A lone arginine stands out at this site on holo-[acyl-carrier-protein] synthase. It projects from a helix, while nearly everything else the binder touches lies along beta strands that mix greasy side chains with serines and acids.

The target sequence is: MIIGIGTDMTVTARIEASCQRLGNRFLDRIFTSAEQSESITRGSRRMDFLASRFAAKEAVWKAINADRQAVIALNEIEILPDPSGAPKVTLYGSALNVARAKGLKNWQIDISLSDESGLALAFVVFSAP

The starting design, a 63-residue minibinder, is: MTEEDYEAFLKRIRERLAEHHKNFLRTAKANGGDLSRAEYRRKMRELFEDIKEMVREFEEAHQ

The binder lays two helices, joined by a loop, across those strands. Every structure and outcome here is a computer prediction, and none has been measured. Each variant carries one edit and is compared with the parent sequence, meaning the best design up to that point.

## V55F

In the V55F variant, the predicted bond with the target is far weaker than in the parent sequence. V55, on the binder's second helix, rests against the target's E116. With phenylalanine there, the model finds no reliable placement for the binder. A bulky ring may simply not fit beside this acidic residue, so valine stays.

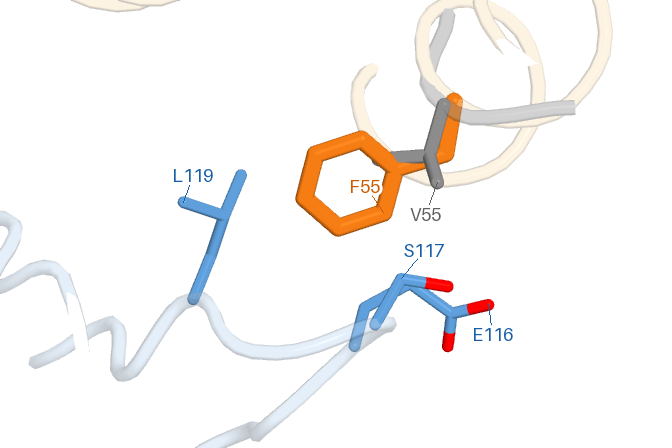
V55F laid onto the parent's pose, with the old side chain in gray, the new one in orange and the target's E116, S117 and L119 in blue. In every panel, a dashed line is a polar contact in that particular model; the text follows the consensus of the predictions, so the two can differ.

## A28V

If the binder is given A28V, it will likely bind the target better. A28, on the first helix, only grazes the target's I2, and valine's extra methyl groups reach far enough to pack against it. Filling that hydrophobic gap is a plausible source of the gain.

Other contacts shift too. The binder's E3 picks up a salt bridge to the target's R14, and its L17 and F48 gain packing, while its F9, H20 and F24 lose some. A28V joins the parent sequence.

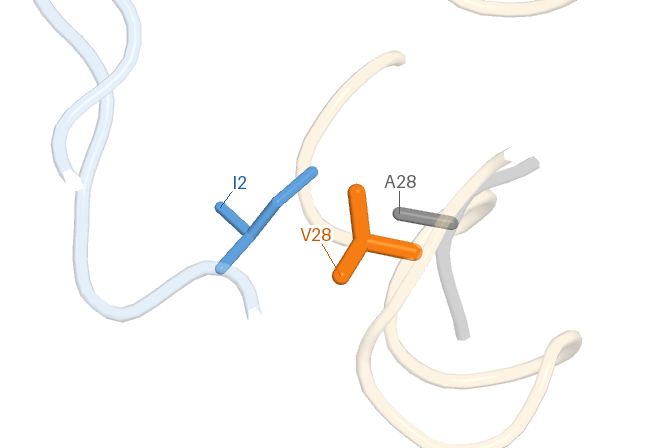
A28V next to the target's I2.

## L17M

If L17M goes ahead, the parent sequence is expected to be roughly matched as a binder. L17, on the first helix, lies against the target's D8 and M9. Methionine keeps those contacts and stretches to the target's T7 and L121 as well. Touching more residues brings no clear benefit here, and leucine is retained.

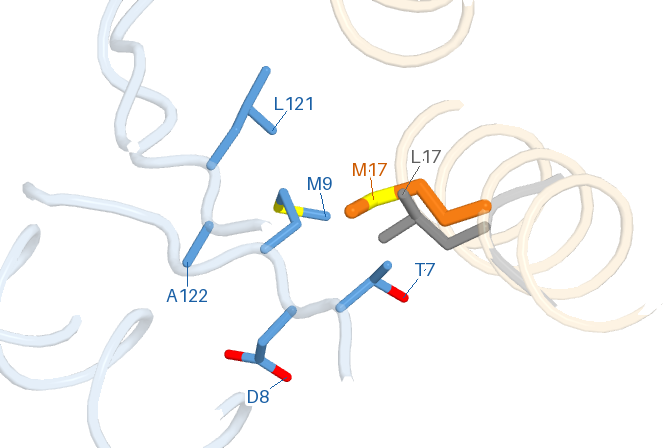
L17M with the target's T7, D8, M9, L121 and A122.

## L10M

For the L10M variant, the computed verdict is strongly detrimental. L10, early in the first helix, nestles against the target's M9 and V11, and the methionine version has no dependable pose. Both side chains are hydrophobic, which suggests that this spot also cares about leucine's branched shape. The edit is dropped.

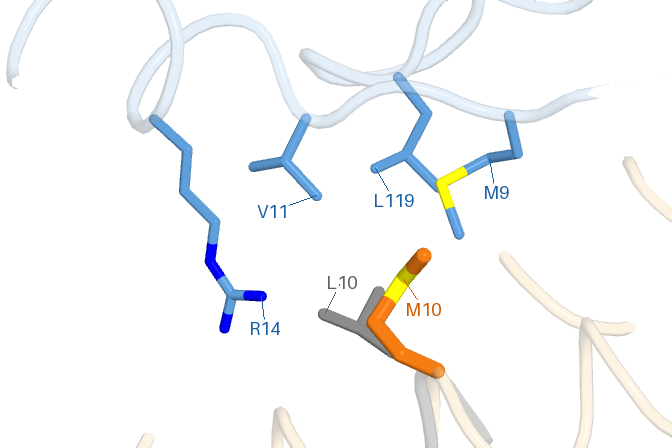
L10M laid onto the parent's pose, near the target's M9, V11, R14 and L119.

## L17A

As a result of L17A, a great deal of predicted affinity is lost. Alanine removes most of the side chain that covers the target's D8 and M9, and the model can no longer dock the binder with confidence. Since leucine and methionine both serve, position 17 seems to need hydrophobic bulk, with some latitude in shape. L17 remains.

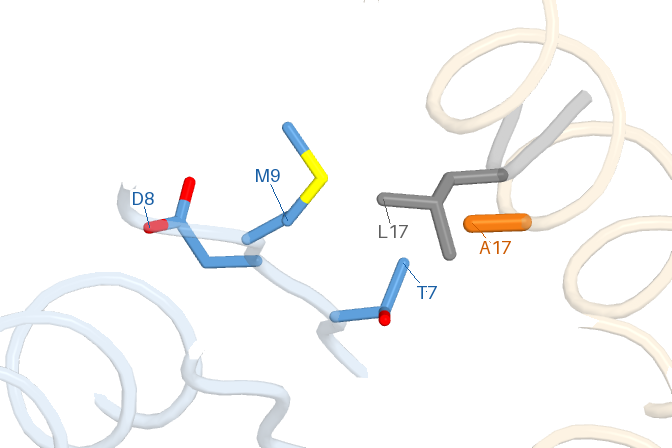
L17A beside the target's T7, D8 and M9.

## E7K

With E7K, the modelled bond to the target is much weaker than the parent's. The binder's E7, near the start of the first helix, forms a salt bridge with the target's R14, that lone helical arginine. Lysine would set one positive charge against another, and no convincing complex emerges. Lost attraction, new repulsion or both could be responsible. Glutamate is kept.

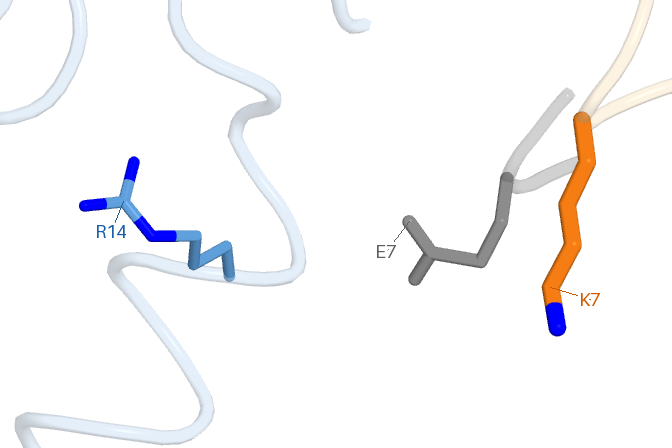
E7K and the target's R14.

## G33A

Given G33A, the binder will likely bind far worse. G33 sits in the binder's loop, where its backbone hydrogen bonds to the backbone of the target's I2. The alanine variant has no settled position on the target. Glycine can adopt backbone angles that other residues find costly, so even an added methyl group may distort the turn that presents this bond. The loop keeps its glycine.

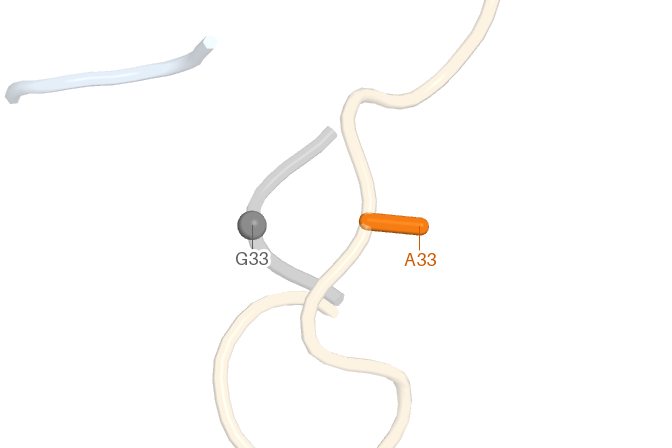
G33A, with no target residue close enough to be drawn.

## R14Q

If the binder's own R14 becomes glutamine, the parent sequence is predicted to remain the better binder. This first-helix arginine forms a salt bridge with the target's D8, hydrogen bonds to the backbone of the target's M9 and packs against that same residue. Shorter, neutral glutamine preserves only the packing, which probably explains the decline.

Elsewhere, the binder's F9, H20 and F24 regain packing, while its E3, L17 and D34 each give up an interaction. The arginine stays.

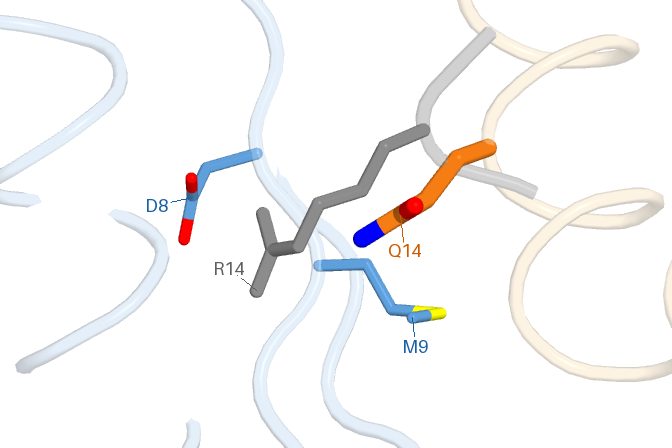
The binder's R14Q edit with the target's D8 and M9.

## M44A

The computed verdict on M44A is strongly beneficial. M44, on the second helix, packs against the target's S112 and F123, whereas alanine touches only F123. Meanwhile the binder's Y40, a helical turn away, gains a hydrogen bond and packing with the target's D110.

One reading is that methionine crowds this spot, and a small side chain lets the helix settle better against the strands. M44A is carried forward alongside A28V.

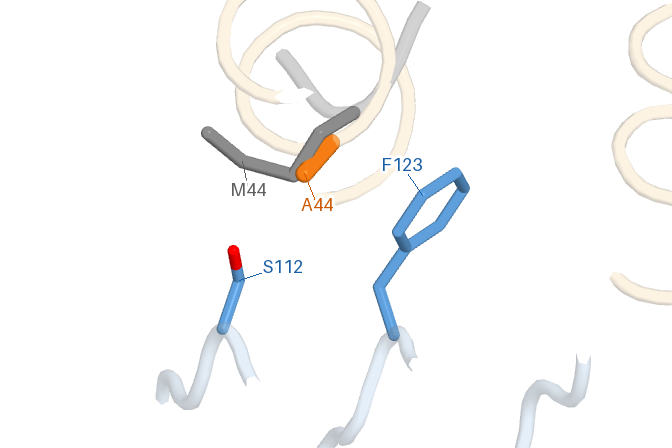
M44A facing the target's S112 and F123.

## R37Y

R37Y brings a large loss of predicted affinity. The binder's R37, near the start of the second helix, forms a salt bridge with the target's D110, which tyrosine merely brushes. The binder's R41 gains a hydrogen bond to the target's S112, but that appears to be poor compensation for the missing charge pair. R37 is retained.

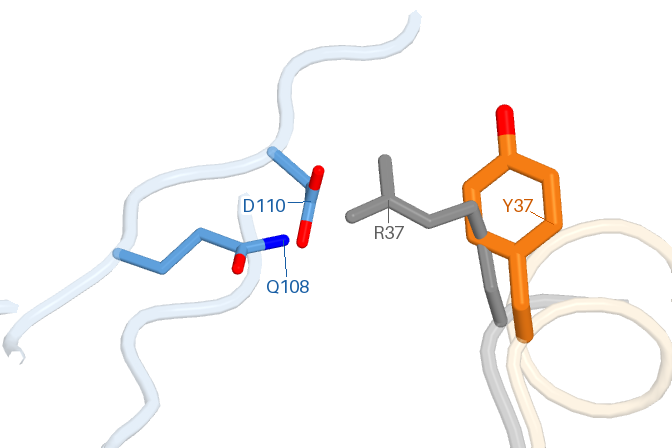
R37Y near the target's Q108 and D110.

## E7Q

In the E7Q variant, the computed bond with the target is far weaker than in the parent sequence. Glutamine is about the size of glutamate but uncharged. The salt bridge to the target's R14 disappears, and no lasting contact replaces it.

This helps interpret E7K. Removing the negative charge is damaging even without adding a positive one, so the attraction itself seems to matter. E7 stays.

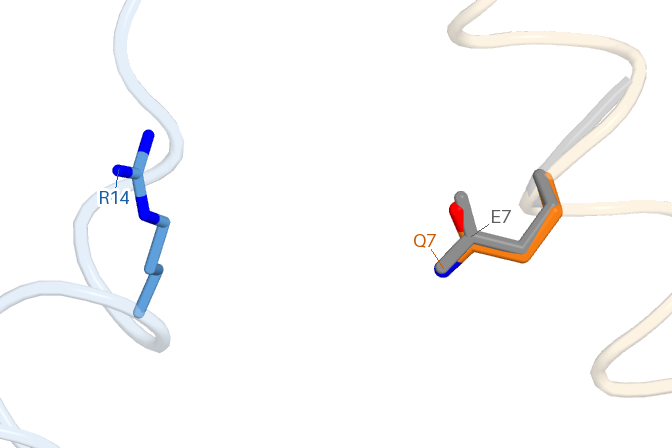
E7Q opposite the target's R14.

## L10N

A binder carrying L10N will likely bind the target much worse. Small, polar asparagine hardly reaches the target's M9 and V11, where leucine packs. The salt bridge from the binder's E7 to the target's R14 also goes, hinting that L10 holds this end of the helix in place. Taken with L10M, this suggests that both greasiness and shape count, and leucine is kept.

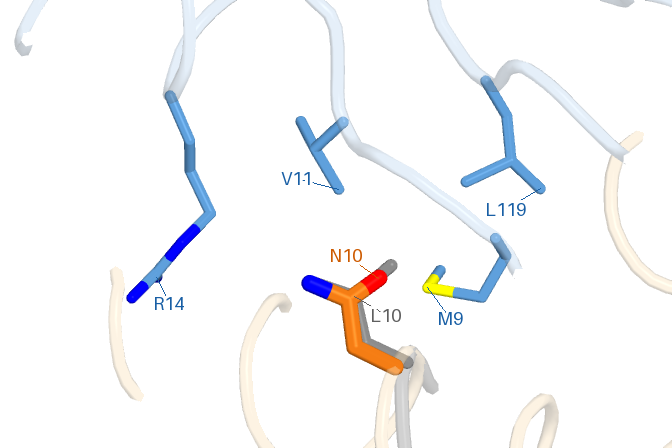
L10N with the target's M9, V11, R14 and L119.

## F48K

If F48K goes ahead, the parent sequence is expected to be the better binder by far. F48, midway along the second helix, spreads its ring over the target's S112, L113 and S114 and over L121, A122 and F123 on the neighbouring strand. With lysine, the model cannot place the binder reliably. A flexible, charged chain is probably a poor cover for this broad, uncharged surface, and the edit is discarded.

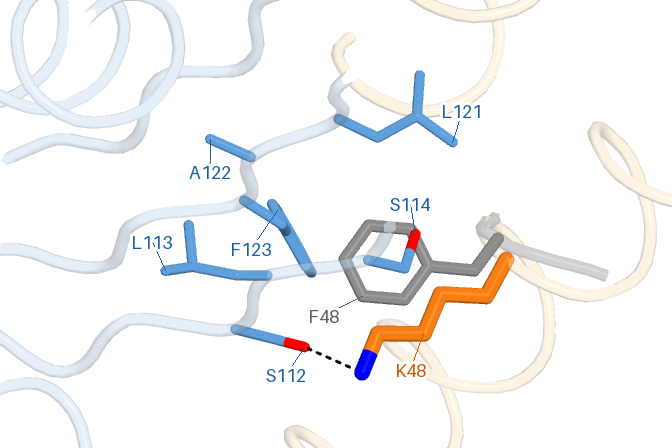
F48K over the target's S112, L113, S114, L121, A122 and F123.

## R41Y

For R41Y, the predicted verdict is more or less inconsequential. The binder's R41, on the second helix, forms a salt bridge with the target's D110, while tyrosine only skims D110 and S112. The same swap is costly at position 37, so these bridges seem unequal in value, although the contacts alone do not say why. The parent sequence keeps R41.

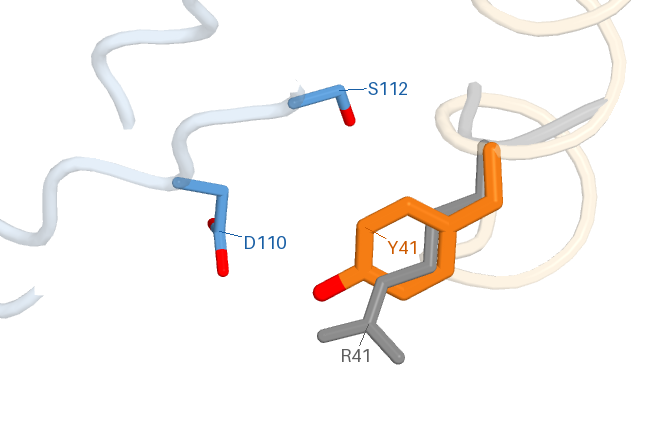
R41Y beside the target's D110 and S112.

## Y40R

As a result of Y40R, predicted affinity is gained. Y40, on the second helix, hydrogen bonds to the target's D110 and packs against D110 and V125. Arginine makes a salt bridge with D110, keeps the V125 packing, and adds packing on the target's I2 and a hydrogen bond to its S127.

Arginine seems well suited to this mixed patch, with a hydrocarbon stem for the greasy residues and a charged tip for the polar ones. Y40R becomes part of the parent sequence.

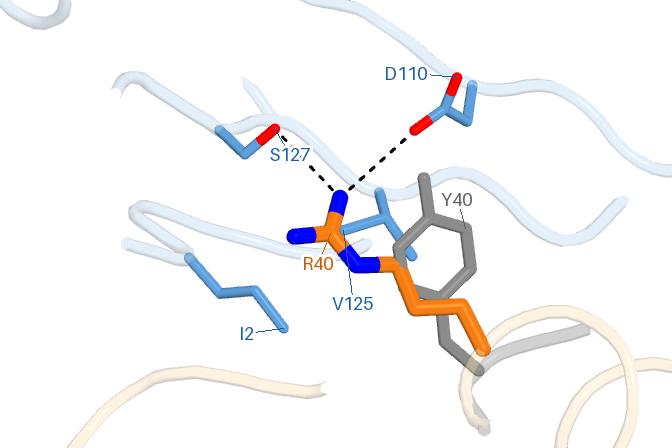
Y40R among the target's I2, D110, V125 and S127.

## L47I

In the L47I variant, the modelled bond is about as strong as in the parent sequence. Leucine and isoleucine both pack against the target's F123 from the second helix, so the branching pattern appears unimportant here. The binder's E59 also ends up near the target's like-charged E116, with no evident net cost. Leucine stays.

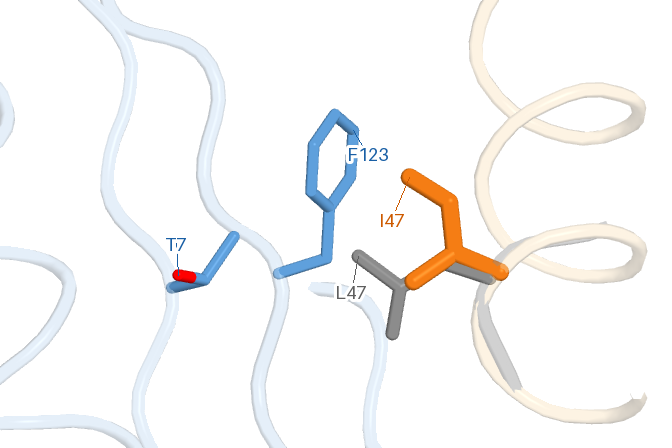
L47I near the target's T7 and F123.

## K43A

If the binder is given K43A, it will likely bind much as before. K43, on the second helix, has only glancing contact with the target's F123, and the same is true of alanine. The lysine apparently contributes little to the interface, and the parent sequence is unchanged.

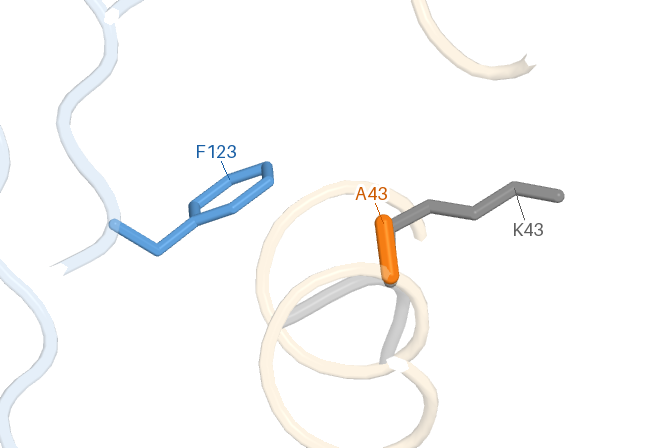
K43A and the target's F123.

## F48V

With F48V, the parent sequence is predicted to stay well ahead as a binder. Of the broad surface that phenylalanine covers, valine packs only on the target's S114. It is hydrophobic but presumably too small. Together with F48K, this points to a need for a large nonpolar face, and F48 is retained.

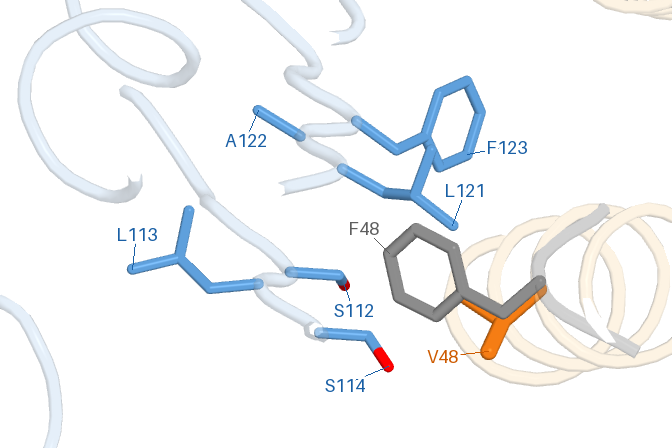
F48V above the target's S112, L113, S114, L121, A122 and F123.

## I13V

The computed verdict on I13V is essentially neutral. I13, on the first helix, packs against the target's M9, and valine does so too despite being one carbon smaller. That carbon seems dispensable, but removing it offers no clear gain, so isoleucine stays.

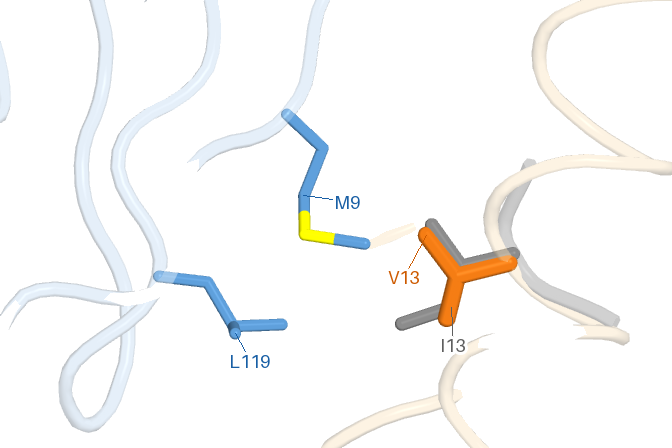
I13V next to the target's M9 and L119.

## What this target wants

The best design carries A28V, Y40R and M44A. It is predicted to bind far better than the starting design, with a confidently modelled interface.

Its sequence is: MTEEDYEAFLKRIRERLAEHHKNFLRTVKANGGDLSRAERRRKARELFEDIKEMVREFEEAHQ

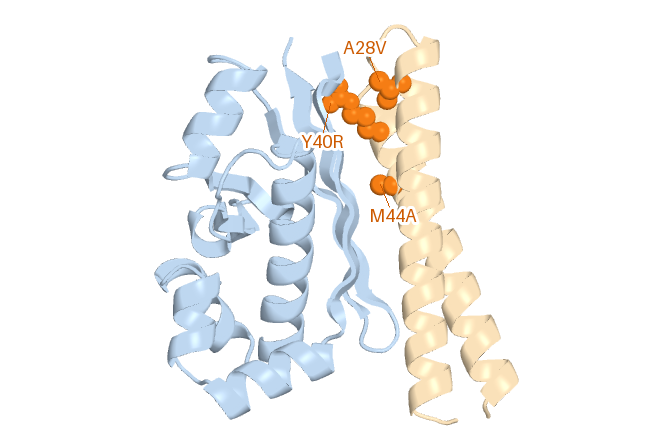
The final complex, with the target in pale blue, the binder in pale orange and the side chains changed by A28V, Y40R and M44A as orange spheres.

The predictions favor hydrophobic side chains sized to their spots. On the binder, that means a broad ring at 48 over the target's central strands, leucine at 10 against its M9 and V11, leucine or methionine at 17, and valine at 28 to reach its I2. Position 44 does better small, as alanine facing the target's F123.

They also favor complementary charges around that core: glutamate at binder position 7 for the target's R14, arginine at 14 near its D8 and M9, and arginines at 37 and 40 for its D110. Glycine at 33 appears to support the loop's backbone bond to the target's I2. Binder positions 13, 41, 43 and 47 tolerate the substitutions tried.

The modelled outcomes argue against removing the charge at binder positions 7, 14 or 37, trimming 17 or 48 to a small residue, putting polar side chains at 10 or 48, and adding bulk at 33 or 55. Even a conservative swap can be costly in these predictions, as methionine at 10 shows.